The target was a DUF4265 domain-containing protein from Micromonosporaceae.

Target sequence: MTSAADHPPPAGQGLVMVRFGLTRDPDSRAPDSGWPHPVDSEGLWAGPLGDGRYRLENTPWFAENLSNQDIVEAVEHEGTRWITRKAHWSGHLTVRVTHRDPLDPAVVLDPAAVLDAFADLGVRGESAAPAYRIIALDIPPDADLRAILSRLRSGRSDGTWDFEEACVSTEWRGR

Starting minibinder sequence: KIININEDNDGRLYVQANIEALLDKELFVIYDGKIYDFDGEIDKEENKIRLKLDDEEKEVEVR

Predicted complex (target, then binder):
């Protein structure tokens, strides 16, 4: 039996689920906390574009190198629509805010507070189920990358959170 | 279990995985827009996967 992390459907019509296969280990820092059981795939909602192409309508919690609004190719295999490549990057970035230490009860992330901390910069996001302790940030094209990165680093420095870069630009990496 | 094969700028094939997590699993391989049944061997000592895709033998680094 495979374990899957499926997003709830976002607002919109005609969306279908595409699935990203996960090969990385789950975070071993919290194997016994319900965080996370080994997760073999992530289900993302997407709009069909034809010819096996789909526009993502979620910001991934686990998938590598994918962002909201990316165009992906997917192929049906045994009843599941698997993402097989990124056809076109949307220009959105994906950065994930995580617990600094998922076993430390003194560091508890409130997803709403995390998202509010970046809302004035145009950043949106999606929180995974509480057991995963991941908030995926959707950074739109032309966002103020310096300001966003500064806030992310400040929260890491003062012990509020950690973060990881899932899909970022060369400009982001140079800062 | 799905294995996503990537290609770096030098044309080298790799997968980001813990090689231990791939042992004793029913595997499928995604490469270049296609899905394949796994037909190959996992070399834990060299941290590599050797497999056949469309009758071509490929060597994939585990990173």
């Amino acid at each position: 039996m495979t374990s899957a992390a499926d997003h709830p459907p976002p607002a919109g019509q005609g969306l279908v689920m595409v699935r990203f296969g996960l090969t990385r280990d789950p975070d071993s820092r919290a194997p016994d906390s319900g965080w996370p059981h080994p997760v073999d795939s992530e289900g993302l909602w997407a709009g069909p574009l034809g010819d096996g192409r789909y526009r993502l309508e979620n910001t991934p919690w686990f998938a590598e190198n994918l962002s909201n609004q990316d165009i992906v190719e997917a192929v049906e295999h045994e009843g599941t629509r698997w993402i097989t490549r990124k056809a076109h990057w949307s220009g959105h970035l994906t950065v994930r805010v995580t617990h600094r230490d998922p076993l430390d009860p003194a560091v508890v992330l409130d997803p709403a507070a995390v998202l509010d901390a970046f809302a004035d910069l145009g950043v949106r996001g999606e929180s995974a189920a509480p057991a995963y302790r991941i908030i995926a940030l959707d950074i739109p094209p032309d966002a103020d990358l310096r300001a966003i990165l500064s806030r992310l680093r400040s929260g890491r420095s003062d012990g509020t959170w950690d973060f990881e870069e899932a899909c970022v630009s060369t400009e982001w990496r140079g800062r | 279990k799905i294995i996503n094969i990537n290609e770096d700028n030098d044309g080298r094939l790799y997968v980001q995985a813990n090689i231990e997590a791939l042992l004793d699993k029913e595997l499928f391989v995604i490469y270049d827009g296609k899905i394949y049944d796994f037909d190959g061997e996992i070399d834990k000592e060299e941290n590599k996967i050797r497999l056949k895709l469309d009758d071509e033998e490929k060597e994939v680094e585990v990173r």

Every structure and outcome described here was predicted by computation, and none was measured in an experiment.

The first candidate, containing the binder substitutions Lys1Tyr/Lys34Leu, was predicted to bind more loosely than the starting design. Binder Lys1 had formed a salt bridge with target Asp40 and a hydrogen bond to the backbone of target Leu22, while binder Lys34 only grazed target Thr84. No reliable complex emerged. Losing the salt bridge may have mattered, but neither substitution was tested alone. The starting design remained the reference, the best design so far, from which each new candidate was made.

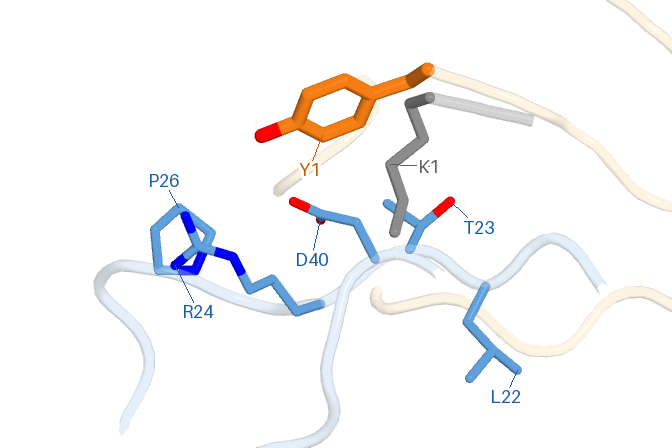
Lys1Tyr is shown near target Leu22 and Asp40, with the old side chain gray, the new one orange and target residues blue. In every panel, a dashed line is a polar contact in that particular model; the text counts only contacts that most of the models share.

Against the target, the Gln16Trp candidate was predicted to perform on par with the reference. Tryptophan kept the hydrogen bond from the binder backbone to target Thr23, adding packing and a backbone hydrogen bond with target Arg24. These extra contacts brought no clear benefit, and the substitution was not kept.

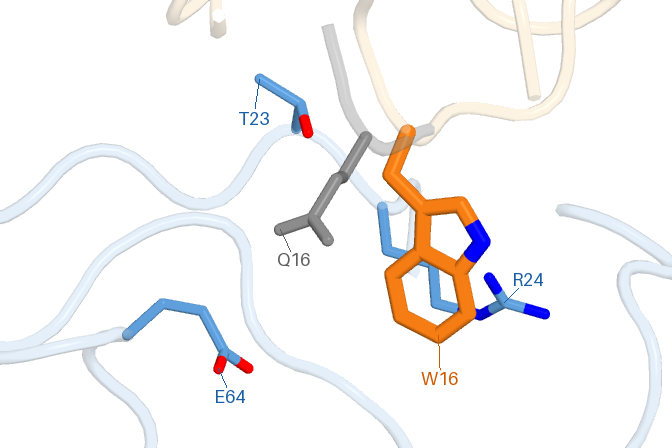
Gln16Trp is shown with target Thr23, Arg24 and Glu64.

Checked in silico, Gln16Arg looked like an upgrade. Binder residue 16 gave up its bond to target Thr23, instead hydrogen bonding to the backbone of target Trp35 and forming a salt bridge and packing contact with target Glu64. A long, positive side chain probably suited this acidic spot. Elsewhere, binder Asn4, Leu22 and Ile30 gained packing against target Phe20, Thr23 and Trp82, respectively. This candidate became the reference.

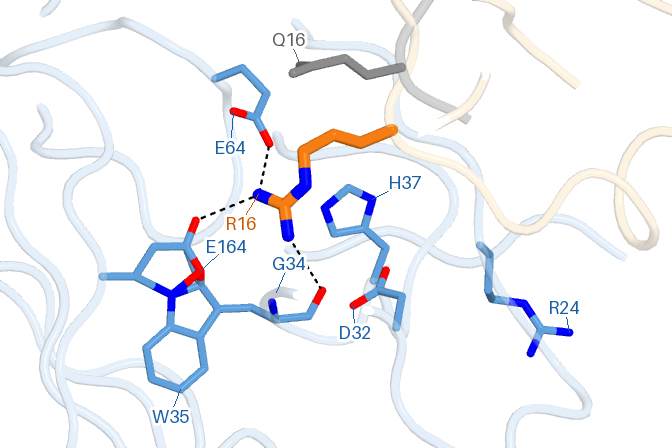
Gln16Arg is shown with target Trp35, Glu64 and Glu164.

Relative to that reference, Asn4Phe/Ala21Ser was expected to bind far worse. Binder Asn4, in the first strand, had touched target Phe20 and hydrogen bonded to the backbone of target Gly21, while binder Ala21 rested on target Pro26. The candidate could not be placed with confidence. Phenylalanine's side chain cannot make that hydrogen bond, although either substitution could have been responsible.

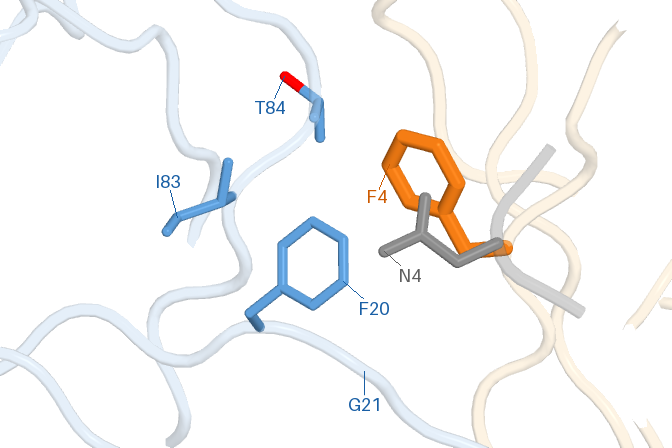
Asn4Phe is shown with target Phe20 and Gly21.

The Ile30Leu candidate was predicted to bind much less avidly than the reference. Binder Ile30, in the fourth strand, had nestled against target Trp82 and Thr84, and leucine yielded no convincing complex. Since these side chains share size and hydrophobicity, the position of the branch probably mattered.

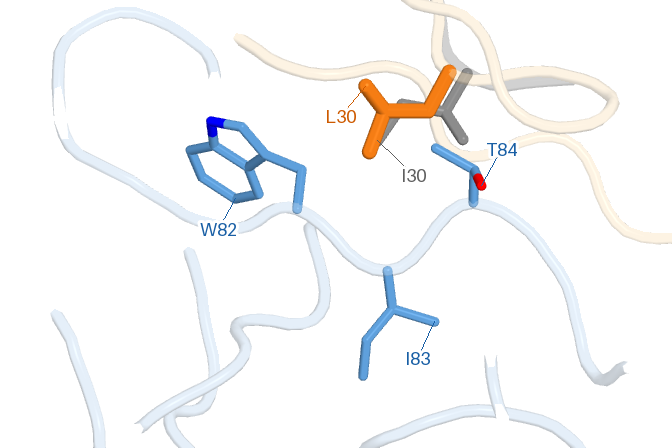
Ile30Leu is shown with target Trp82, Ile83 and Thr84.

The computed effect of Ala17Glu on binding was strongly negative. The methyl group of binder Ala17, in the third strand, had sat against target Thr23. With glutamate the binding mode became uncertain, suggesting little room for a longer, charged side chain.

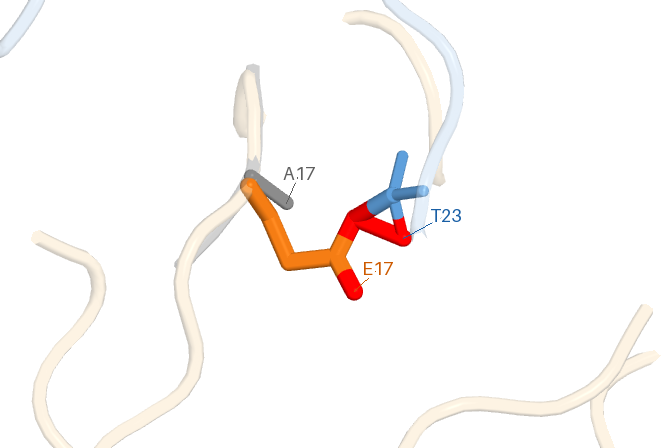
Ala17Glu is shown beside target Thr23.

The sequence containing Ile35Tyr was predicted to bind far more loosely. Binder Ile35, in the fifth strand, had fitted among target Val75, His77, Trp82 and Thr84. Tyrosine gave no dependable arrangement, perhaps because its large ring could not fit where a compact aliphatic group had been.

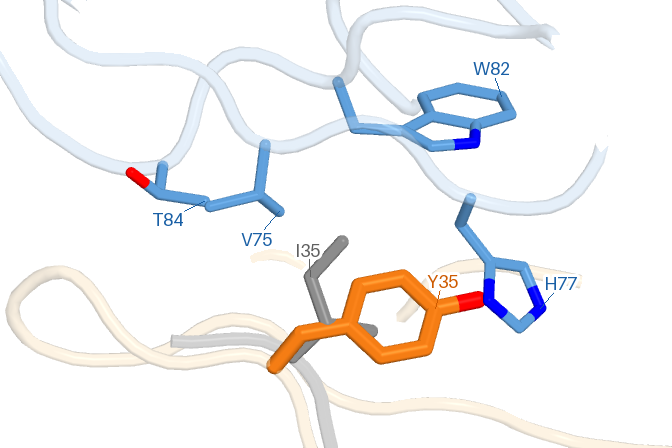
Ile35Tyr is shown with target Val75, His77, Trp82 and Thr84.

In the modelling, the Gly33Tyr candidate performed far worse than the reference. Binder Gly33, in a loop, had shared a backbone hydrogen bond with target Thr84, and the candidate found no clear placement. Glycine permits backbone angles that other residues resist, so tyrosine may have distorted the loop or simply crowded it.

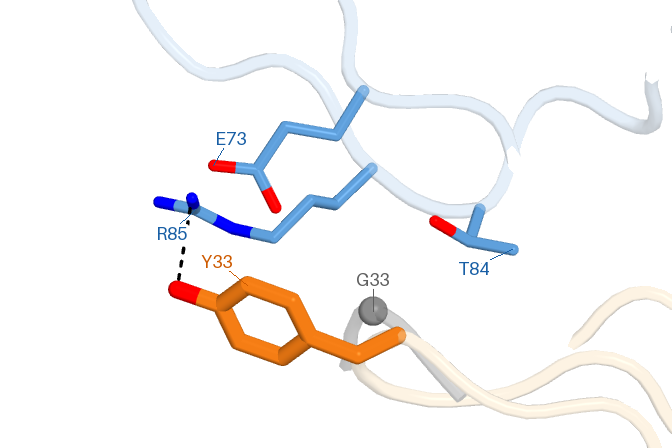
Gly33Tyr is shown with target Glu73, Thr84 and Arg85.

Evaluated computationally, Asn4His looked like an improvement. Histidine kept the contact with target Phe20, added packing against target Ile83 and Thr84, and hydrogen bonded to the target backbone at Ile83 instead of Gly21. Unlike phenylalanine, it offered a ring that could also donate a hydrogen bond, a plausible reason for the gain. It joined Arg16 in the reference.

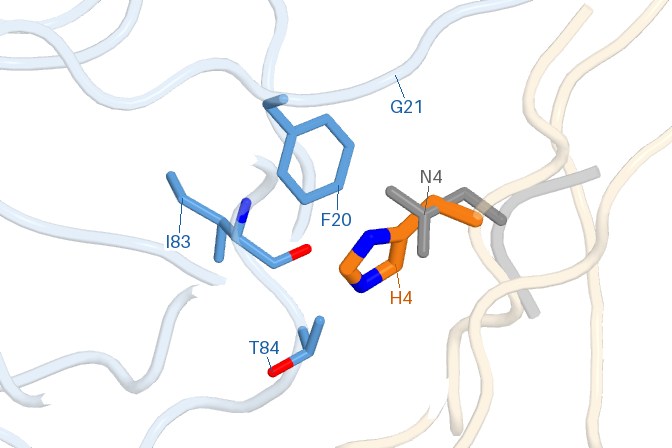
Asn4His is shown with target Phe20, Gly21, Ile83 and Thr84.

Compared with the updated reference, Asn9Ser/Ile30Lys was expected to bind much worse. Binder Asn9 had touched and hydrogen bonded to target Arg173, and binder Ile30 had lain against target Trp82 and Thr84. No trustworthy complex resulted. Given the earlier sensitivity to leucine, a charge at position 30 was a reasonable suspect, but the serine may also have contributed.

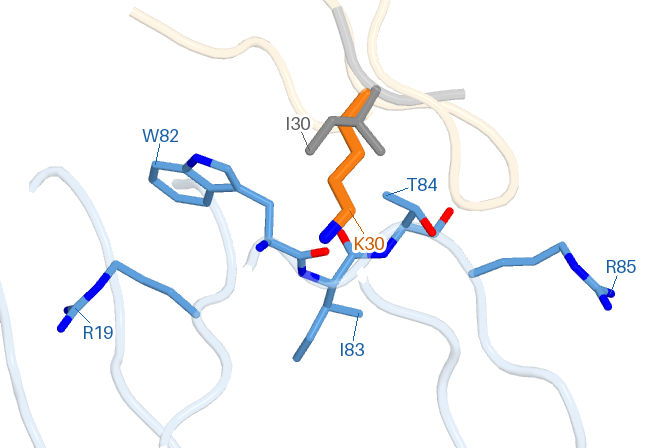
Ile30Lys is shown laid onto the earlier design's pose, near target Trp82 and Thr84.

The Asn47Lys candidate was predicted to bind more avidly than the reference. Neither side chain, in the binder's seventh strand, made a lasting target contact. Elsewhere, binder Asn18 gained packing against target Asp25, while binder Ala21 lost its contact with target Pro26. These shifts did not clearly explain the gain. Lys47 was carried forward.

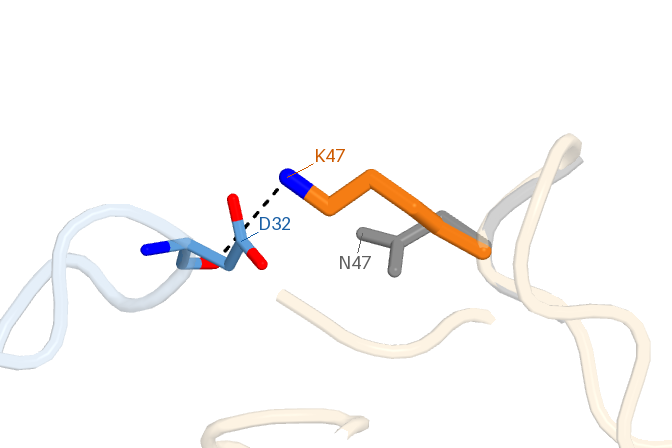
Asn47Lys is shown with target Asp32.

The modelled effect of Ala17Tyr/Lys34Leu on binding was sharply negative. Binder Ala17 had leaned on target Thr23, whereas binder Lys34 scarcely reached target Thr84, and the candidate had no well-defined placement. Crowding at position 17 would agree with the glutamate result, but Lys34Leu had also appeared in an earlier losing pair and could not be cleared.

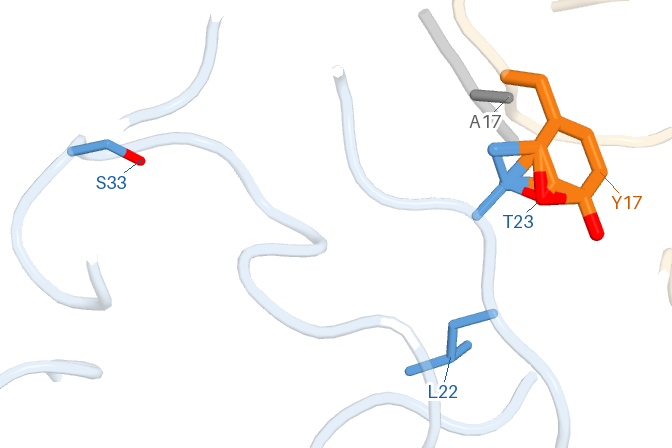
Ala17Tyr is shown with target Leu22, Thr23 and Ser33.

The sequence containing Asp37Glu was computed to bind more loosely. This substitution in the binder's fifth strand preserved the charge and lengthened the side chain. Neither residue touched the target consistently, so the contacts left the decline unexplained.

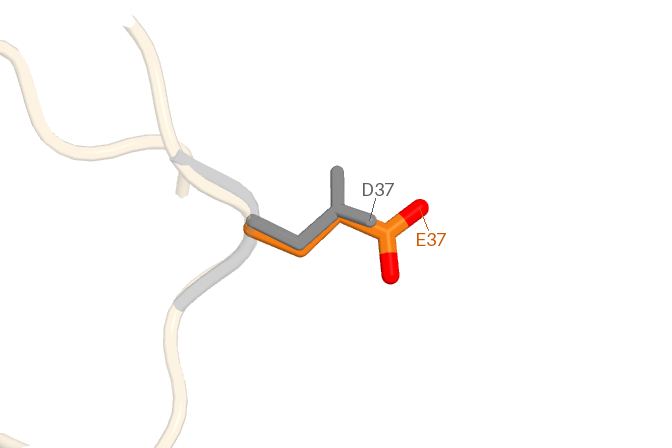
Asp37Glu is shown with no target residue close enough to be drawn.

Against the target, Asn9Gln/Leu23Ser was predicted to outperform the reference. In a binder loop, Gln9 preserved asparagine's hydrogen bond and packing with target Arg173, while binder position 23, also in a loop, had no persistent target contact before or after. The contacts did not reveal which substitution helped, and both entered the reference.

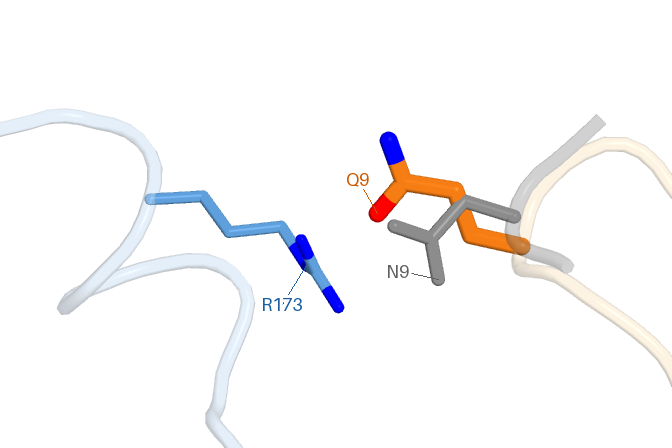
Asn9Gln is shown beside target Arg173.

Checked in silico, Arg16Ile looked like a major downgrade. By then, binder Arg16 lay against target Trp35 and Glu64 and formed salt bridges with target Glu64 and Glu164. Isoleucine retained the packing and reached target His37, but the salt bridges vanished, as did the contact of binder Ile35 with target Val75. Packing apparently could not replace charge pairing.

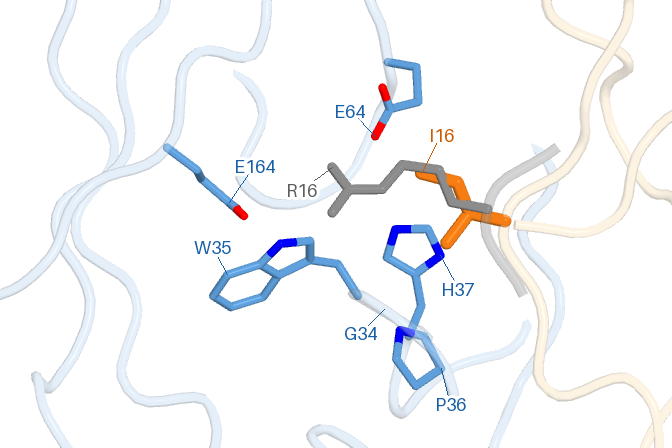
Arg16Ile is shown with target Trp35, His37, Glu64 and Glu164.

Relative to the reference, His4Asp was expected to bind far worse. Binder His4 had contacted target Phe20, Ile83 and Thr84 and hydrogen bonded to the Ile83 backbone. Aspartate produced no credible complex. Unlike asparagine and histidine, its charged side chain cannot donate a hydrogen bond, which probably made it a poor partner for backbone carbonyls.

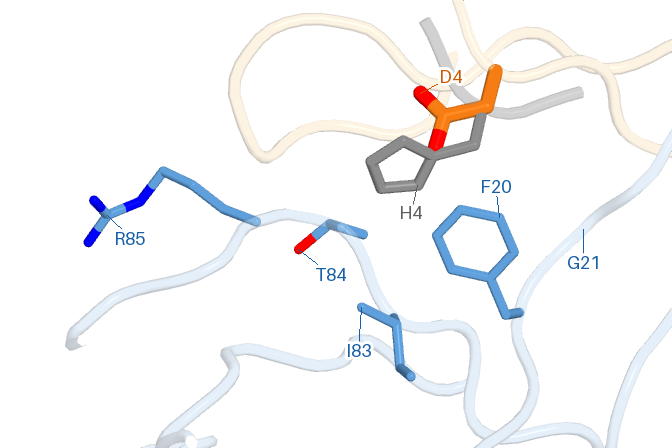
His4Asp is shown with target Phe20, Ile83 and Thr84.

The Ile35Ser candidate was predicted to bind far less avidly than the reference. Small, polar serine replaced the binder side chain that had covered target Val75, His77, Trp82 and Thr84, and the placement became unreliable. Together with the tyrosine result, this suggested a need for both hydrophobicity and a suitable size.

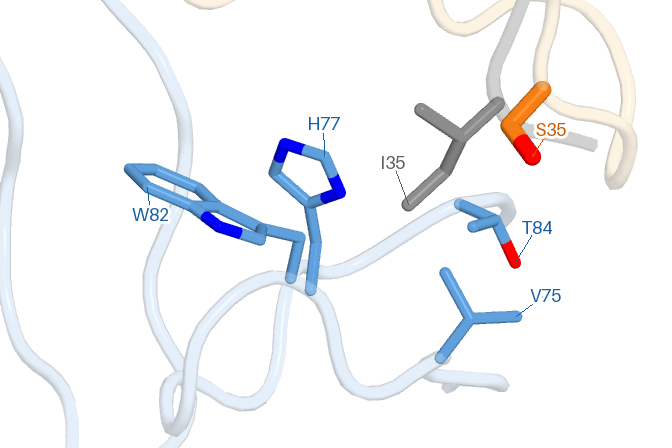
Ile35Ser is shown with target Val75, His77, Trp82 and Thr84.

The computed effect of Ile2Phe on binding was neutral. In the binder's first strand, phenylalanine kept the packing against target Trp82, reached target His77 and gained a backbone hydrogen bond with target Leu22. Binder Ile35, however, lost its own contact with His77. Gains and losses may have cancelled, and the reference kept Ile2.

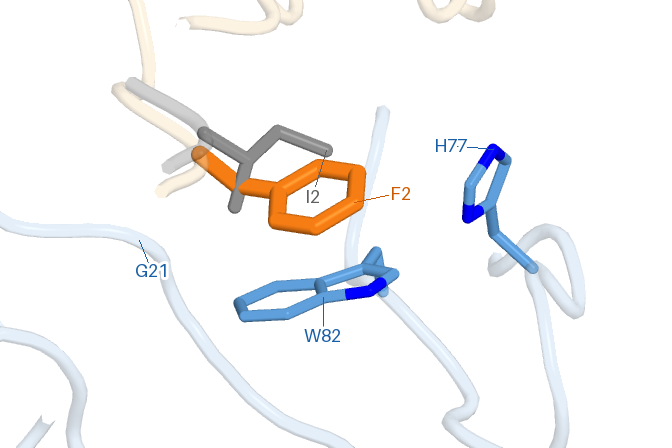
Ile2Phe is shown with target Gly21, His77 and Trp82.

The sequence containing Asn6Phe was predicted to bind much more loosely. In the binder's second strand, phenylalanine maintained the contact with target Glu64 and added packing against target Phe20. Meanwhile, binder His4 left target Ile83 and Thr84, moving its packing and hydrogen bond to target Gly21. The new ring may have displaced histidine from a more favorable position.

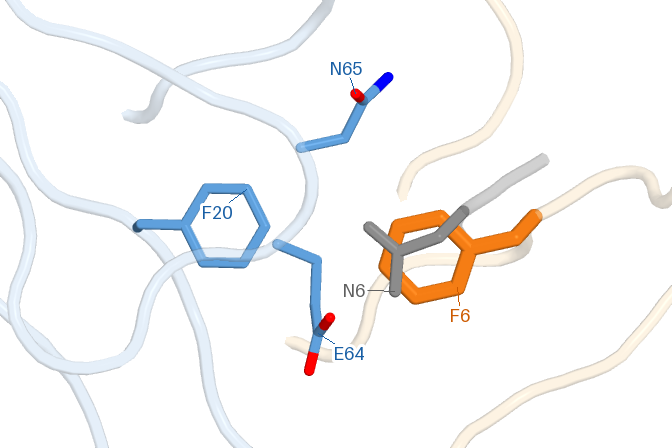
Asn6Phe is shown with target Phe20, Glu64 and Asn65.

The best design overall carried Asn4His/Asn9Gln/Gln16Arg/Leu23Ser/Asn47Lys. It was predicted to bind far better than the starting design, with a confidently modelled interface.

Final sequence: KIIHINEDQDGRLYVRANIEALSDKELFVIYDGKIYDFDGEIDKEEKKIRLKLDDEEKEVEVR

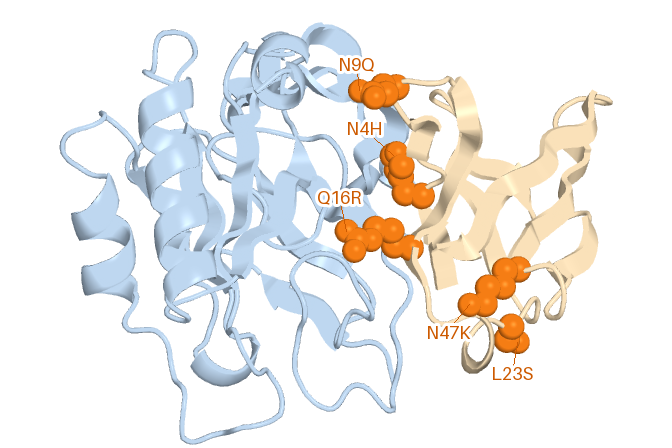
The final complex is shown with the target pale blue, the binder pale orange and the side chains that differ from the start as orange spheres.

For this target, the predictions favored a long, positive side chain at binder position 16, facing target Glu64 and Glu164, and a hydrogen-bonding ring at position 4, beside target Phe20 and Ile83. They favored isoleucine at binder positions 30 and 35, on the patch around target Trp82 and Thr84, along with glycine at 33 and a small residue at 17. Position 2 accepted either isoleucine or phenylalanine. The best design also kept an amide at position 9 against target Arg173, although Gln9 was favored only together with Ser23, and the benefit of Lys47 remained unexplained.

The predictions argued against reshaping the isoleucines at 30 and 35, enlarging residues 17 or 33, placing an acid at 4, trading the charge at 16 for packing, or putting a bulky ring at 6. Even Asp37, which made no lasting target contact, was better left unchanged than replaced with glutamate.